Mutating a nanobody against a bacterial DNA ligase

The target is DNA ligase from an Actinomycetes bacterium, possibly a single domain of it: MTEDKPAHEGEQLFTGLTFVLTGTLVDMTRADATALIEALGGKVSGSVSKKTSYVVAGAEAGSKLEKARQLGVAILTEDQFKELAKK

The starting nanobody, numbered sequentially along its chain: QVQLVESGGGLVQAGGSLRLSCAASERSSSISNMGWFRQAPGKEREFVAAIQDIFDRPDYADSVKGRFTISRDNNKNTISLQMNSLKPEDTAVYYCAAVRRRRDSDGYDRYQHWGQGTQVTVSS

All structures here are predicted, and every binding outcome is computed from them rather than measured.

Trial 1. With D109S, predicted binding comes out about equal to that of the starting design, the first baseline. The binder's Asp109, in CDR3, only grazes target Lys50, Leu71 and Gly72. Serine hydrogen-bonds to the backbone of target Thr52, but this brings no net benefit, and the mutation is not kept.

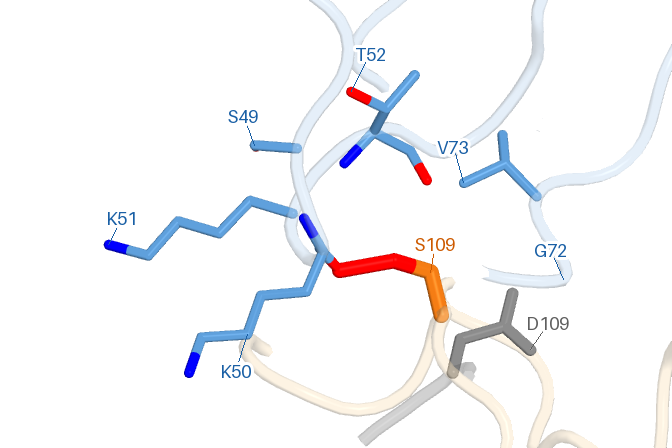
D109S near target Lys50, Thr52 and Gly72, with the old side chain gray, the new one orange and target residues blue. These views use one predicted model apiece and draw its polar contacts as dashes; only those that persist from model to model count as bonds in the text.

Trial 2. Predicted affinity after F55L+R110P is reduced. In the baseline, CDR2's Phe55 rests against target Leu76, Gln80 and Glu83, while CDR3's Arg110 lies against the like-charged target Lys50. The variant cannot be placed reliably on the target. Leucine offers less surface and proline constrains the loop, but their effects cannot be separated.

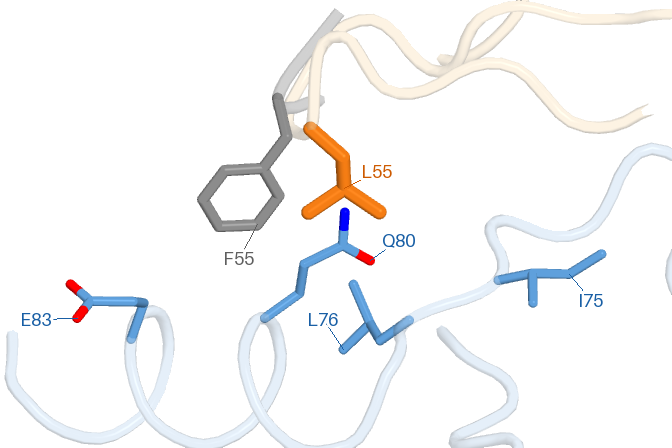
F55L beside target Leu76, Gln80 and Glu83.

Trial 3. The calculations indicate that D59S disfavors complex formation. Asp59, in the binder's CDR2, forms a salt bridge with target Arg69, and the serine variant has no dependable binding pose. A short, neutral side chain presumably cannot replace the charge pairing.

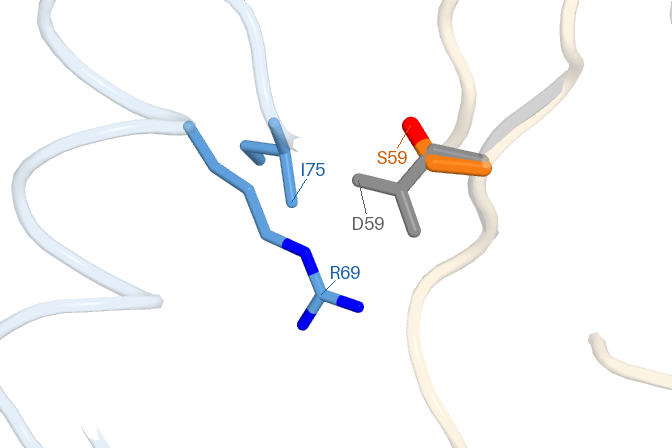
D59S overlaid on the baseline pose, with target Arg69 and Ile75.

Trial 4. Relative to the baseline, D59R makes the nanobody a poorer predicted binder. The partner of target Arg69 now carries the same charge as it does, and again no convincing complex emerges. Since neutralizing and reversing the charge both hurt, the likely common cause is loss of the salt bridge.

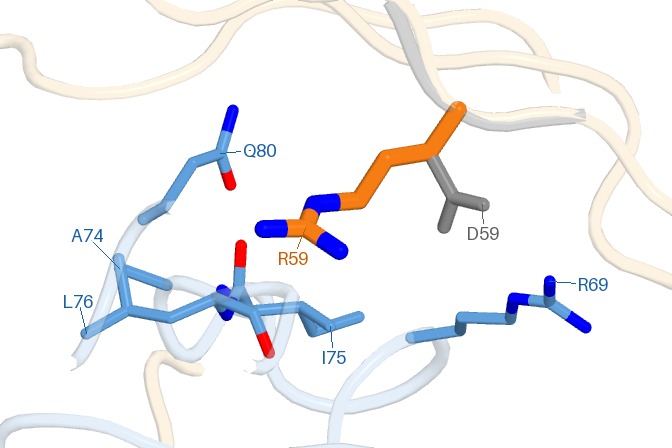
D59R overlaid on the baseline pose, with target Arg69, Ile75 and Gln80.

Trial 5. With R110L, modelled binding comes out stronger than for the baseline. Arg110 holds a positive charge close to target Lys50. Leucine instead nestles against target Leu71, Gly72 and Val73, with a main-chain hydrogen bond to Leu71, and the binder's Val99 gains contact with Gly72. Relief of repulsion and closer packing probably both contribute. This variant becomes the baseline.

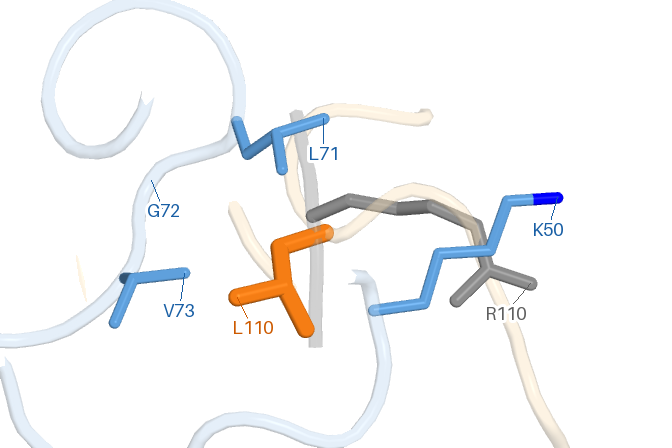
R110L among target Lys50, Leu71, Gly72 and Val73.

Trial 6. Computed affinity after Q52D is sharply reduced. The binder's Gln52, in CDR2, lies along target Ala74 and Ile75 and hydrogen-bonds to the Ile75 backbone. With aspartate, the pose becomes uncertain. Being shorter, charged and without a side-chain hydrogen-bond donor, it is probably a poor match for this stretch of backbone.

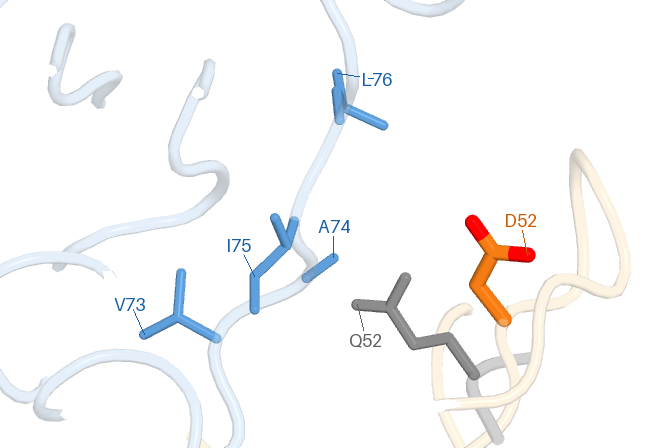
Q52D next to target Ala74 and Ile75.

Trial 7. The calculations indicate that F55S strongly disfavors complex formation. Serine removes the ring that covers target Leu76, Gln80 and Glu83, and no reliable pose remains. This time the binder's position 55 changes alone, so the result suggests that a large nonpolar side chain matters here.

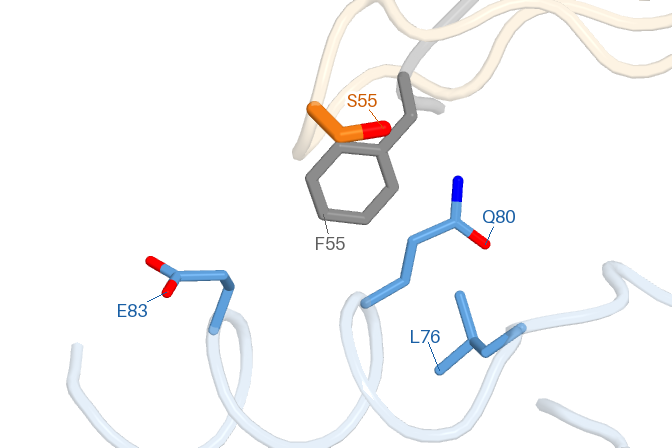
F55S facing target Leu76, Gln80 and Glu83.

Trial 8. Relative to the baseline, G107R+Y111I makes the nanobody a much poorer predicted binder. In CDR3, Gly107 just brushes target Lys50, while Tyr111 contacts target Leu71 and Gly72 and shares a main-chain hydrogen bond with Leu71. The variant's placement is unresolved. Either a new positive charge near Lys50 or loss of the aromatic ring could be responsible.

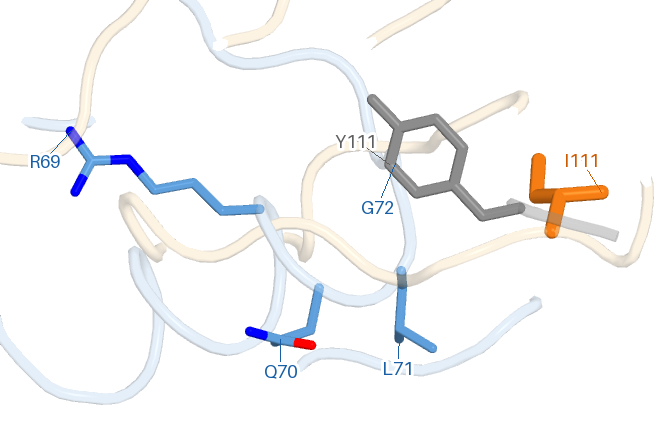
Y111I overlaid on the baseline pose, with target Gln70, Leu71 and Gly72.

Trial 9. With R57Y, predicted binding comes out about level with the baseline. Here CDR2's Arg57 hydrogen-bonds to target Gln80 and the backbone of target Ile75. Tyrosine gives up those bonds and leans on target Thr77 and Gln80. Packing seems to compensate for the lost polar contacts, and the baseline keeps arginine.

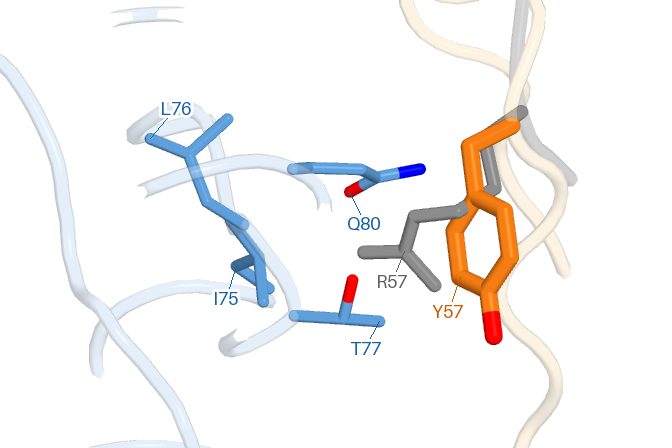
R57Y near target Ile75, Thr77 and Gln80.

Trial 10. Expected affinity after V99H is greatly reduced. The binder's Val99, in CDR3, sits against target Gly72, whose lack of a side chain allows a close approach. The histidine variant yields no trustworthy pose. A larger, more polar group may fit poorly where a compact hydrocarbon meets the target's backbone.

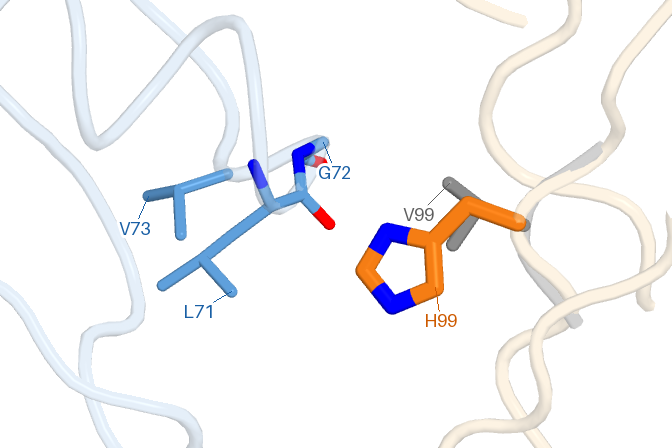
V99H overlaid on the baseline pose, with target Leu71, Gly72 and Val73.

Trial 11. The calculations indicate that G107Y disfavors complex formation. The binder's Gly107 makes only glancing contact with target Lys50, and the tyrosine variant cannot be positioned with confidence. So small a contact does not explain the loss; CDR3 may need the flexibility or small size of glycine.

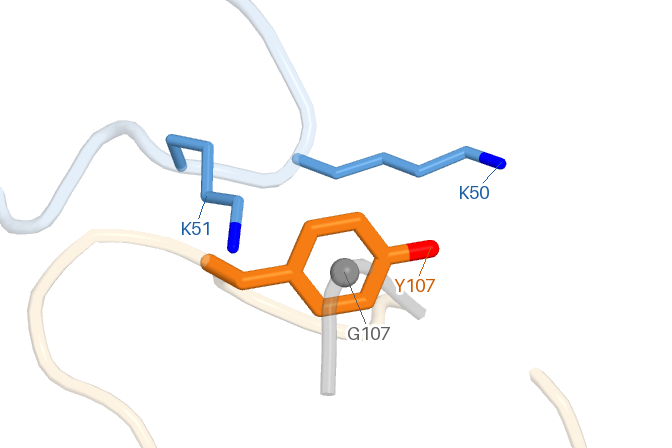
G107Y overlaid on the baseline pose, with target Lys50 and Lys51.

Trial 12. Relative to the baseline, L110P makes the nanobody a poorer predicted binder. Leu110 lies against target Leu71, Gly72 and Val73 and bonds to Leu71 through its main chain. With proline, no well-defined complex is found. Proline lacks a backbone NH and restricts the chain, which may disturb the loop's fit.

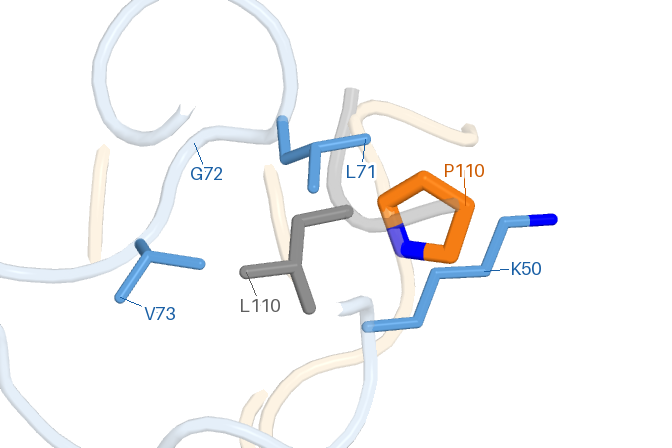
L110P beside target Leu71, Gly72 and Val73.

Trial 13. With Y108F+L110D, computed binding comes out far weaker than for the baseline. Tyr108, in CDR3, scarcely reaches target Lys50, whereas Leu110 is well seated on target Leu71, Gly72 and Val73. The variant has no credible pose. Placing a carboxylate on that nonpolar patch is a plausible cause, although loss of the tyrosine hydroxyl cannot be excluded.

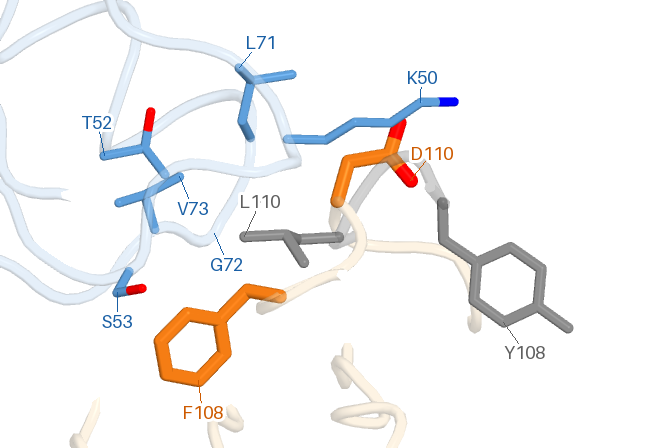
Y108F+L110D with target Lys50, Leu71, Gly72 and Val73.

Trial 14. Predicted affinity after N33H+D109S is improved. CDR1's Asn33 hydrogen-bonds to the backbone of target Gly72; histidine keeps that bond and adds packing against the same residue. Asp109, which in this baseline forms a salt bridge with target Lys50, gives way to a serine that only skims Lys50 and Leu71. The histidine's extra contact may help, but D109S was neutral only in an earlier background, so the credit stays with the pair. Both mutations are carried forward.

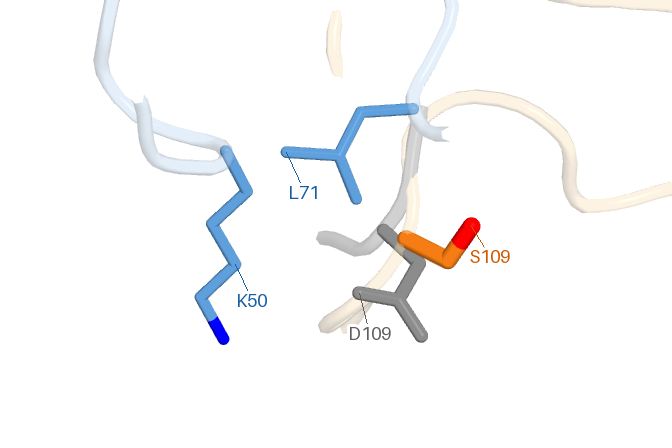
D109S, one of the two mutations, near target Lys50 and Leu71.

Trial 15. The calculations indicate that L110H favors complex formation. In the current baseline, Leu110 has only marginal contact with target Lys50 and Leu71. Histidine settles against Lys50, and the binder's Ser109 gains a hydrogen bond to the target's Gly72 backbone, while Arg57 loses its bond to Ile75. A mostly neutral ring can plausibly lie along the lysine without the repulsion arginine brings. His110 joins the baseline.

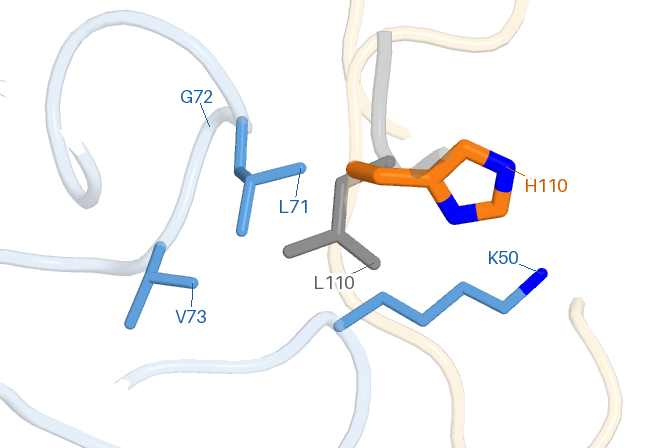
L110H among target Lys50, Leu71, Gly72 and Val73.

Trial 16. Relative to the baseline, V99N makes the nanobody a much poorer predicted binder. Asparagine trades valine's packing for a hydrogen bond to the backbone of target Gly72, and the binder's Arg57 regains its bond to Ile75. However, binder residues His33 and Ser109 both lose their bonds to Gly72. A polar group here may compete with its neighbors; as with V99H, compact nonpolar contact seems preferable.

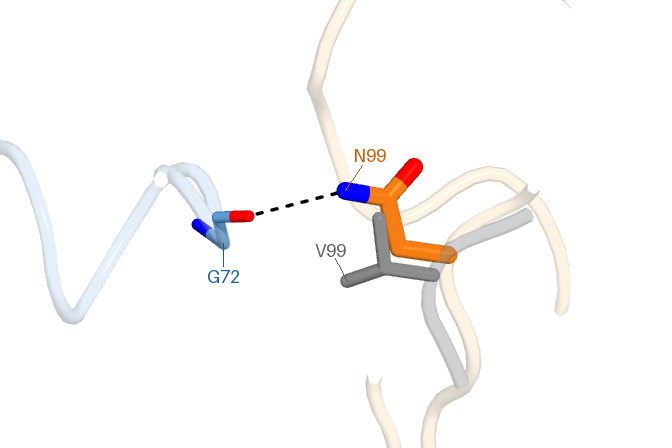
V99N next to target Gly72.

Trial 17. With Y108T, modelled binding comes out stronger than for the baseline. Threonine touches target Lys50 and Lys51, just as tyrosine does, and Ser109 loses its bond to Gly72. The gains lie elsewhere in CDR3: Arg101 meets target Glu3, Arg102 meets target Thr2, and Arg103 forms a main-chain hydrogen bond with Thr2. The smaller residue may let the loop reach the target's acidic N-terminal segment. Thr108 is retained.

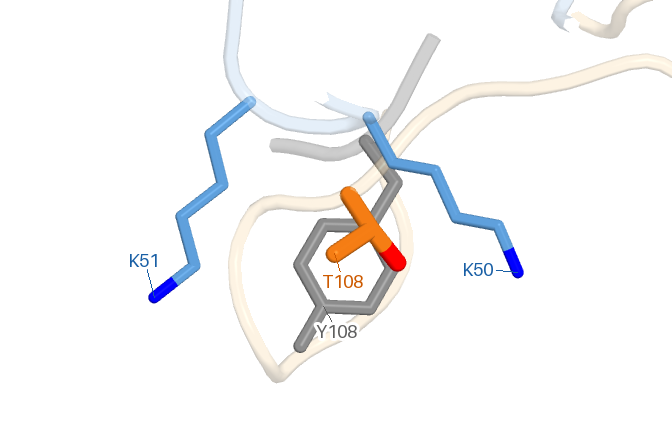
Y108T beside target Lys50 and Lys51.

Trial 18. Computed affinity after R57H is reduced. Arg57 now rests against target Ile75, whereas histidine makes only faint contact with target Thr77 and Gln80. The contacts of binder residues Arg101, Arg102 and Arg103 with the target's N-terminus also vanish, for no evident local reason. Since tyrosine was tolerated earlier, reach may matter more than charge at this position. The baseline stands.

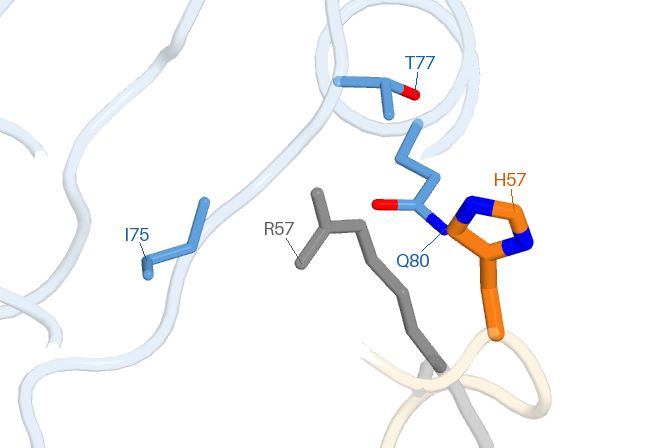
R57H near target Ile75, Thr77 and Gln80.

The best design is that of trial 17, which differs from the start by N33H+Y108T+D109S+R110H. It is predicted to bind far better than the start, with a confidently modelled interface: QVQLVESGGGLVQAGGSLRLSCAASERSSSISHMGWFRQAPGKEREFVAAIQDIFDRPDYADSVKGRFTISRDNNKNTISLQMNSLKPEDTAVYYCAAVRRRRDSDGTSHYQHWGQGTQVTVSS

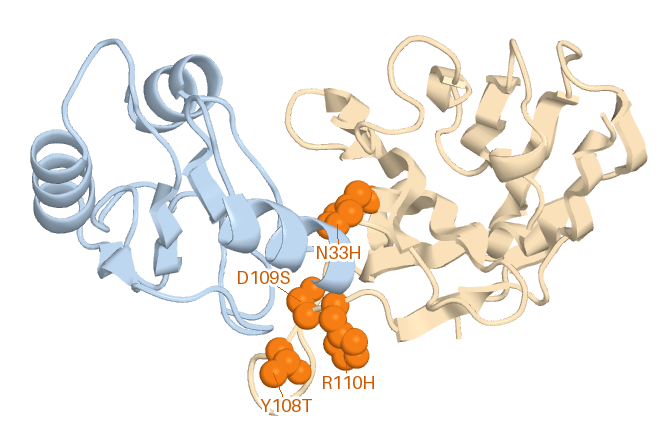
The final complex, with the target pale blue, the binder pale orange and the side chains that differ from the start as orange spheres.

The predictions favor a binder that grips the target from Arg69 to Leu76 and on to the helix bearing Gln80 and Glu83. In CDR2, they favor an acidic Asp59 opposite target Arg69, Gln52 bonded to the Ile75 backbone, and a large nonpolar Phe55 over Leu76. Position 57 appears to need a long side chain, such as arginine or tyrosine. The binder's Phe37, Phe47, Ile54 and Tyr60 also line this face but were never varied.

Around target Gly72 and Leu71, the favored arrangement has compact, nonpolar Val99, a hydrogen-bonding His33 and the aromatic Tyr111, though the last two were never tested alone. Beside target Lys50, the predictions favor Gly107 followed by largely uncharged residues: Thr108, Ser109 and His110. The basic residues of CDR3 are better placed toward the target's N-terminus, where Arg103 forms a salt bridge with Asp4 in the final model.

The changes to avoid, on these predictions, are removing the negative charge at binder position 59, aspartate at 52, a small polar residue at 55, histidine at 57, polar residues at 99, bulk at 107, and arginine or proline at 110. An added hydrogen bond is not enough in itself when it costs packing or displaces the bonds of neighboring residues.